The target was a single-stranded DNA-binding protein from Elusimicrobiota.

Target sequence: MTQQTNSLRLPEQNSVIMVGRLTRDPELRRTGTGKAVCSFDIAISRRFKDQATGEWKDADPTFVPIVVWGDMAERCGERLKKGAPVHVEGRLQTNKWESTDGTKKSRLEVIASRVQFLSIVRHESQTQAAAIGAKPVDDDSQPNTSFSGDEDEDIPF

Starting minibinder sequence: HSLEEAEYDILEFMGQVAKPNPDDPGYAASQVFQFMQYLAKNDGISLSTLYEAHQKAGKELVESADPEDRKLYKAMMRFVKKKYEENQ

Predicted complex (target, then binder):
């Protein structure tokens, strides 16, 4: 009886979820047929409570390289900048290579399956809306007074 | 998708990663291999077919390149071959 290969087969579980900020602008590359890849690093901050002082302090960040493929890569490269906050879901992958002098190198990367943009820079939009005044914002979904805090200056009628 | 479409995609990708990484063709080759794995998953092409496409793309790049770039593409092809064999 030599069927050693029918021993335990591990479940294929490899998932990470994290929130961080880009450390630099992303790098986007495309081929002429529309294949795209986007690379960036994120810094993940943590806080801890100092036992001696009772104060909350920031731990050193964890830096994580992120690789995104396909349509998501296009969106990341077009919309993200240094400092942008993101939520990333993906899997860990070791990237290994050998330099020309024979040195073996490796880097742990996250291959993203989902990237959510957590912040929108809107200072230009807010300033523009305030300077221009109200525009007709009407559709058939008839928004209620959910903007009541912002609409103290509604057009009278 | 066809071998010819894969060859074209790999050819363009190799060209895009080679110049930023001229001093580390091993790293550039790792990116090419990751792109092949992406094509395998996204387009449903076997890795062996993609390796054949890579060999054709690499040969074309070597034949058309300046002498300095020729050495770079040959080194990248050697490293991709090693990566492919490690995944058999």
């Amino acid at each position: 009886m030599t069927q050693q290969t029918n021993s335990l087969r591990l479940p294929e579980q490899n998932s990470v979820i994290m929130v961080g900020r880009l450390t630099r602008d992303p790098e986007l590359r495309r081929t002429g047929t529309g294949k795209a890849v986007c690379s960036f690093d994120i810094a993940i901050s943590r806080r801890f409570k100092d036992q001696a002082t009772g104060e909350w302090k920031d731990a050193d960040p964890t830096f994580v390289p992120i690789v995104v493929w396909g349509d998501m890569a296009e969106r990341c490269g077009e919309r993200l900048k240094k400092g942008a906050p993101v939520h990333v879901e993906g899997r860990l992958q070791t990237n290994k290579w050998e330099s020309t002098d024979g040195t073996k190198k490796s880097r742990l990367e996250v291959i993203a399956s989902r990237v959510q943009f957590l912040s929108i820079v809107r200072h230009e939009s807010q300033t523009q809306a305030a300077a221009i005044g109200a525009k007709p914002v009407d559709d058939d979904s008839q928004p209620n007074t959910s903007f009541s805090g912002d609409e103290d200056e509604d057009i009278p009628f | 998708h066809s071998l010819e479409e894969a060859e074209y995609d790999i050819l363009e990708f190799m060209g895009q990663v080679a110049k930023p990484n001229p001093d580390d063709p091993g790293y550039a080759a790792s990116q090419v291999f990751q792109f092949m794995q992406y094509l395998a998953k996204n387009d449903g092409i076997s890795l062996s077919t993609l390796y054949e496409a890579h060999q054709k793309a690499g040969k074309e790049l070597v034949e058309s390149a300046d002498p300095e770039d020729r050495k770079l593409y040959k080194a990248m092809m050697r490293f991709v071959k090693k990566k492919y064999e490690e995944n058999q």

All structures and changes in binding described here were predicted by computation, and none was measured.

With p.Tyr8Phe + p.Phe13Val introduced into helix 1, the binder's predicted affinity fell below that of the starting design. Binder Tyr8 had rested on target Thr33, whereas Phe8 lay against the neighbouring Gly32. Binder Phe13 had covered target Val37 and Trp69, but the shorter Val13 reached neither and only grazed target Thr31. Losing that hydrophobic contact was a plausible cause, although the substitutions were not tested separately. The starting design remained the current lead.

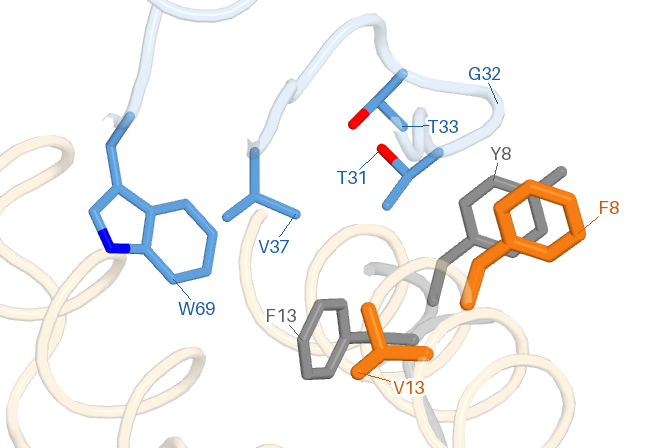
The binder's p.Tyr8Phe + p.Phe13Val, with old side chains in gray, new ones in orange, and target Thr31, Gly32, Thr33, Val37 and Trp69 in blue. These views use one predicted model apiece and draw its polar contacts as dashes; the text goes by what most predictions agree on, which may be fewer bonds.

The loop substitution p.Asp24Ile left the binder's modelled hold on the target about as it was in the current lead. Binder Asp24 had formed a hydrogen bond with target Trp97, while the nonpolar Ile24 found no lasting partner. The bond appeared dispensable, or else was offset by small packing changes around target Arg29 and Thr31. The substitution was not kept.

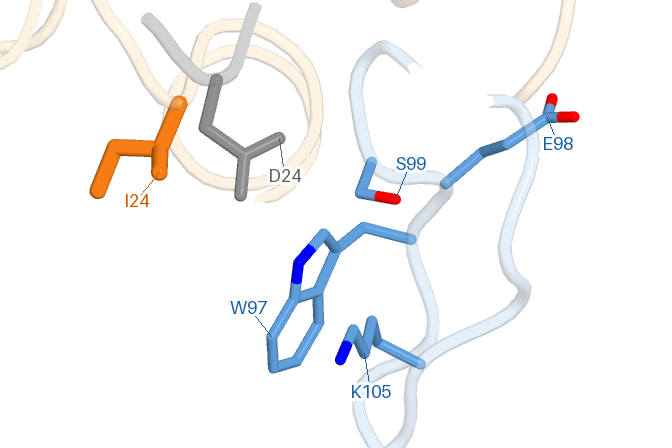
The binder's p.Asp24Ile with target Trp97, Glu98, Ser99 and Lys105.

After p.Phe13Glu, the binder was expected to bind more loosely than the current lead. Glu13 gave up the ring's contacts with target Val37 and Trp69 and made no stable ones of its own. The binder shifted, bringing its Pro22 to target Glu27 and Arg29 while its Tyr8 and Asp9 let go of target Thr33. A carboxylate was probably a poor match for this partly hydrophobic patch, and the variant was dropped.

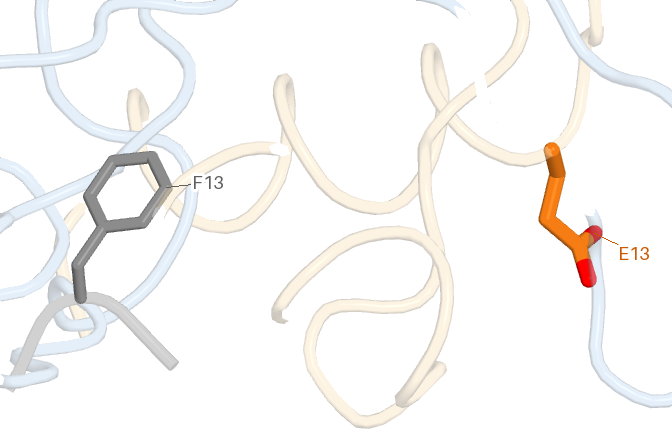
The binder's p.Phe13Glu, with the old binder laid onto the new pose and no target residue near enough to draw.

With p.Lys83Glu introduced into helix 4, computed affinity fell. Binder Lys83 had donated a hydrogen bond to the backbone of target Lys96, whereas Glu83 only brushed target Lys96 and Trp97. Glutamate cannot replace lysine as a donor to a backbone carbonyl, which may explain the loss. The current lead kept Lys83.

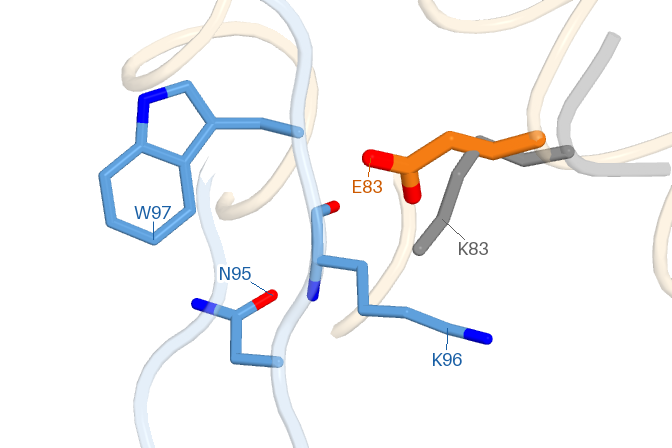
The binder's p.Lys83Glu beside target Asn95, Lys96 and Trp97.

In helix 1, p.Val17Asp left the predicted grip on the target essentially unchanged. Binder Val17 had made only glancing contact with target Arg29. Asp17 formed a hydrogen bond to that arginine through its backbone, but no salt bridge appeared. Binder Phe13 also settled against the arginine, yet these contacts brought no net benefit, and Val17 stayed.

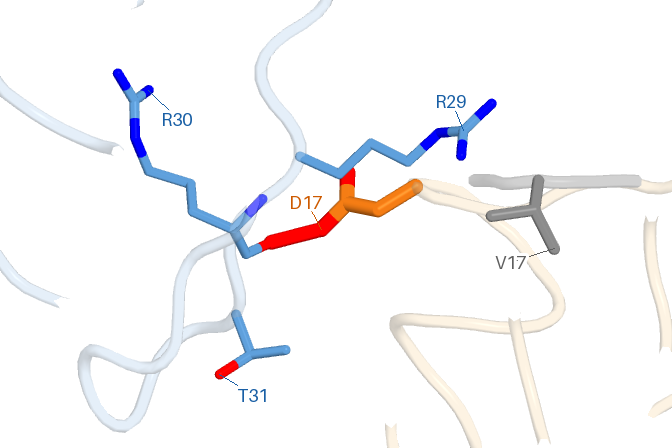
The binder's p.Val17Asp near target Arg29, Arg30 and Thr31, with the old binder superposed on the new pose.

After p.Tyr27Lys + p.Lys83Gln, the binder was predicted to bind far more loosely. In the current lead, Tyr27 of helix 2 lay against target Trp97 and hydrogen-bonded to target Arg107, while binder Lys83 held the backbone of target Lys96. The variant could not be placed reliably on the target, so its contacts were unknown. Trading a ring for a positive charge near an arginine could have been costly, but neither substitution could be blamed alone. Both were discarded.

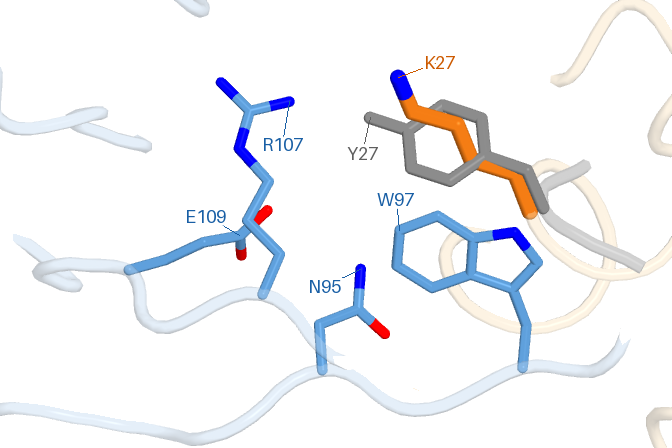
The binder's p.Tyr27Lys with target Asn95, Trp97, Arg107 and Glu109.

With p.Tyr38Leu introduced into helix 2, modelled affinity held steady. Binder Leu38 leaned on target Trp69 as Tyr38 had, suggesting that this contact needed hydrophobic bulk more than a ring or a hydroxyl. The current lead was unchanged.

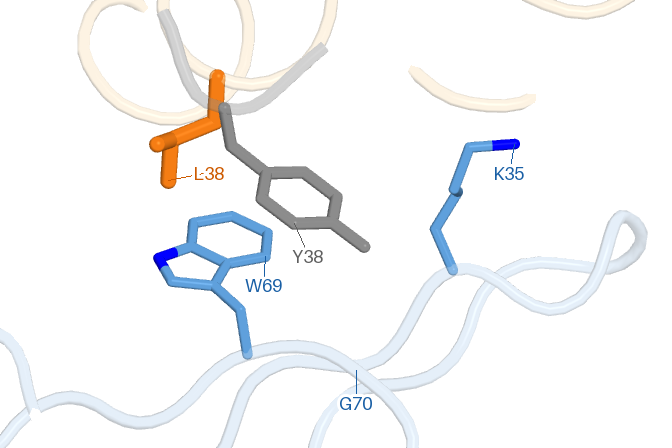
The binder's p.Tyr38Leu beside target Lys35, Trp69 and Gly70.

The helix 4 substitution p.Phe79Ile left the computed hold looser than that of the current lead. Binder Phe79 had only skimmed target Glu98, and Ile79 had no persistent contact. The salt bridge from binder Lys82 to that glutamate also disappeared, so the ring may have helped position this stretch of helix. Phe79 was retained.

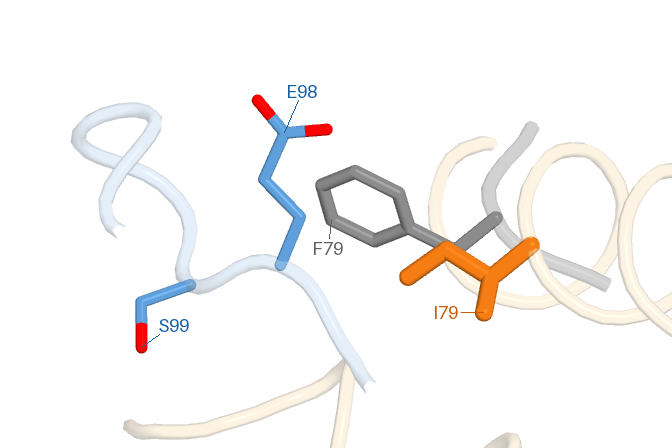
The binder's p.Phe79Ile near target Glu98 and Ser99.

After p.Phe13Tyr, the binder was expected to bind far more tightly. Binder Phe13 had contacted target Val37 and Trp69, whereas Tyr13 sat against target Val37 and Arg29. Elsewhere, binder Asp9 gained packing with target Thr31 and binder Phe79 with target Glu98, while binder Tyr8 left target Thr33. An aromatic ring can lie favorably along an arginine while still covering a valine, so the gain may have come from this arrangement and the adjustments around it. This variant became the current lead.

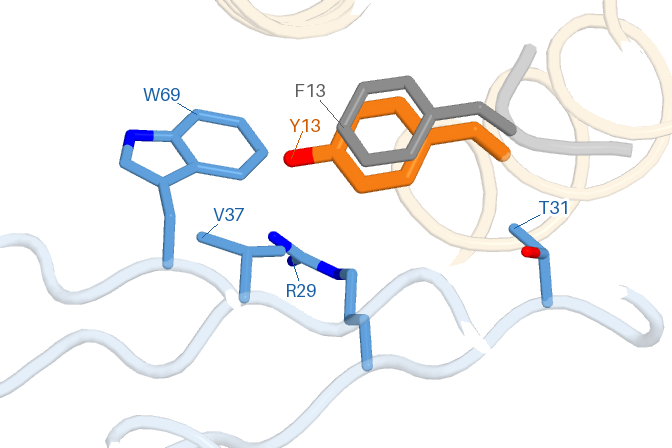
The binder's p.Phe13Tyr among target Arg29, Thr31, Val37 and Trp69.

With p.Tyr38Phe introduced into the new lead, predicted affinity stayed about level. Binder Tyr38 now rested against target Lys35 and Trp69, and Phe38 did the same. As with leucine, the hydroxyl seemed unnecessary here. The substitution was not carried forward.

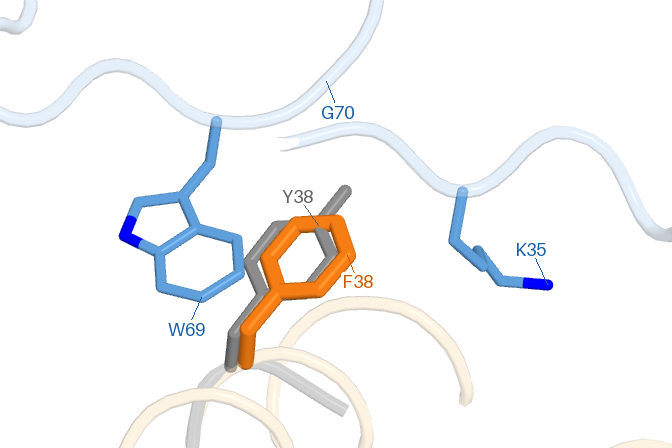
The binder's p.Tyr38Phe with target Lys35, Trp69 and Gly70.

The substitution p.Tyr27Glu left the modelled hold far looser than the current lead's. Binder Glu27 still touched target Trp97 and replaced the tyrosine's hydrogen bond to target Arg107 with a salt bridge. Binder Asp24 also gained a salt bridge to target Lys105, and binder Gln31 a hydrogen bond to target Arg29. These contacts did not explain the loss. Possibly a charged group, which is costly to strip of water, could not stand in for a broad ring against tryptophan. Tyr27 was kept.

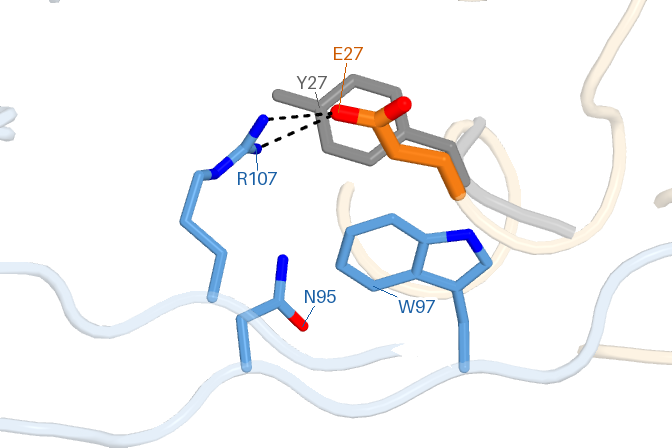
The binder's p.Tyr27Glu beside target Asn95, Trp97 and Arg107.

After p.His1Gln + p.Ala53Leu, the binder was predicted to bind more tightly. At its N-terminus, His1 had lacked a regular partner, while Gln1 formed a hydrogen bond to target Lys35. Position 53, in binder helix 3, made no sustained target contact as either alanine or leucine. The new bond may have helped, as may altered packing within the binder, but their contributions were not separated. Both substitutions passed into the current lead.

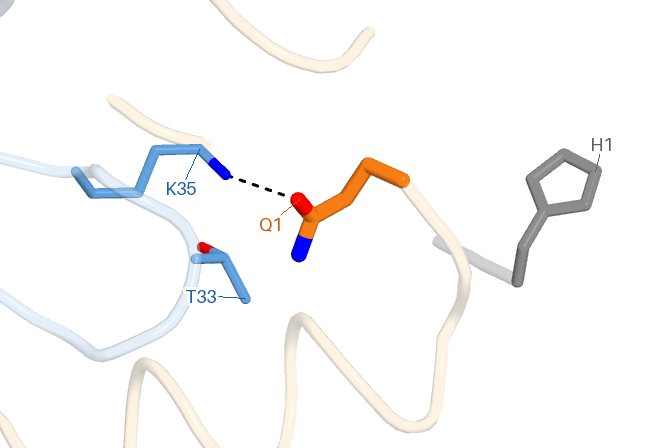
The binder's p.His1Gln near target Thr33 and Lys35, with the old binder overlaid on the new pose.

With p.Tyr13Phe + p.Tyr38Phe introduced, computed affinity was about the same as in the current lead. Binder Phe13 kept the tyrosine's contacts with target Arg29 and Val37, and binder Phe38 added target Gly70 to Lys35 and Trp69. Binder Asp24 also regained its hydrogen bond to target Trp97. In this background the hydroxyl at position 13 seemed dispensable, which cautioned against crediting the earlier large gain to that group alone. The current lead kept both tyrosines.

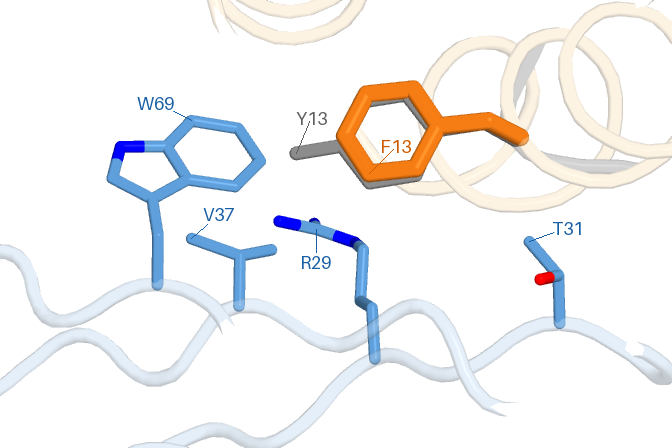
The binder's p.Tyr13Phe among target Arg29, Thr31, Val37 and Trp69.

Together, p.Asn42Asp + p.Ala75Glu left the predicted hold looser. In binder helix 2, Asp42 turned a faint contact with target Lys35 into a salt bridge, while in helix 4, Glu75 just reached target Thr100, which Ala75 had not. However, binder Asp9 lost its own salt bridge to that lysine, and binder Gln34 lost a hydrogen bond to target Asn95. The aspartates may have competed for the same charge. The variant was set aside.

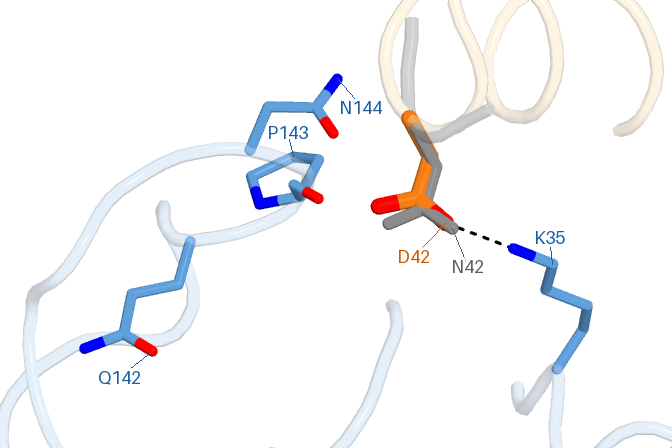
The binder's p.Asn42Asp with target Lys35, Gln142, Pro143 and Asn144.

After p.Asp69Thr + p.Ala75Glu, the binder was expected to bind much as the current lead did. Neither of these helix 4 positions engaged the target consistently before or after, and neither substitution was adopted. Tolerance of Glu75 here pointed toward Asp42 as the source of the preceding loss, though neither was tried alone.

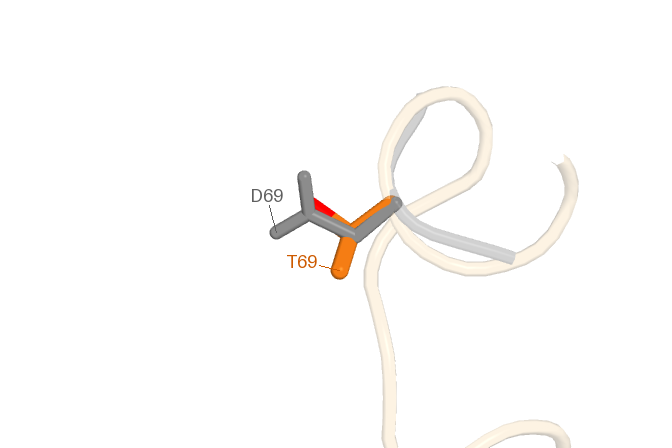
The binder's p.Asp69Thr, with no target residue close enough to draw.

The best design overall carried p.His1Gln + p.Phe13Tyr + p.Ala53Leu. It was predicted to bind far more tightly than the starting design, and its interface was modelled with confidence.

Final binder sequence: QSLEEAEYDILEYMGQVAKPNPDDPGYAASQVFQFMQYLAKNDGISLSTLYELHQKAGKELVESADPEDRKLYKAMMRFVKKKYEENQ

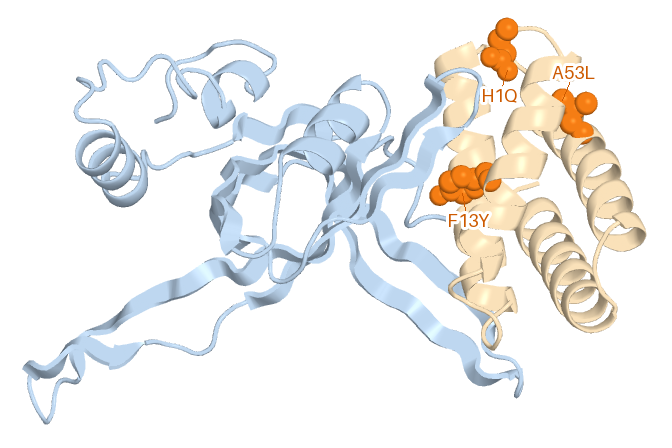
The whole final complex, with the target in pale blue, the binder in pale orange and the side chains that differ from the start as orange spheres.

Against this target, the predictions favored aromatic side chains at binder positions 13 and 27. Position 13 lay over target Arg29 and Val37, where tyrosine gave a large gain, although phenylalanine served as well in a later combination. Position 27 suited tyrosine, which met both target Trp97 and Arg107. Binder position 38 accepted tyrosine, phenylalanine or leucine against target Trp69. In helix 4, the predictions favored binder Phe79 and Lys82 at target Glu98, with binder Lys83 as a donor to the backbone of target Lys96. The final interface also placed the binder's polar Gln1, Asp9 and Asp43 around target Lys35, and its Ser30 and Gln34 at target Asn95, though none of these was tested singly.

The predictions disfavored acidic residues at binder positions 13, 27 and 83 and isoleucine at 79. They also went against paired substitutions that removed the ring at 13 or 27 or added another acid beside target Lys35. A new salt bridge or hydrogen bond was not in itself a sign of tighter predicted binding.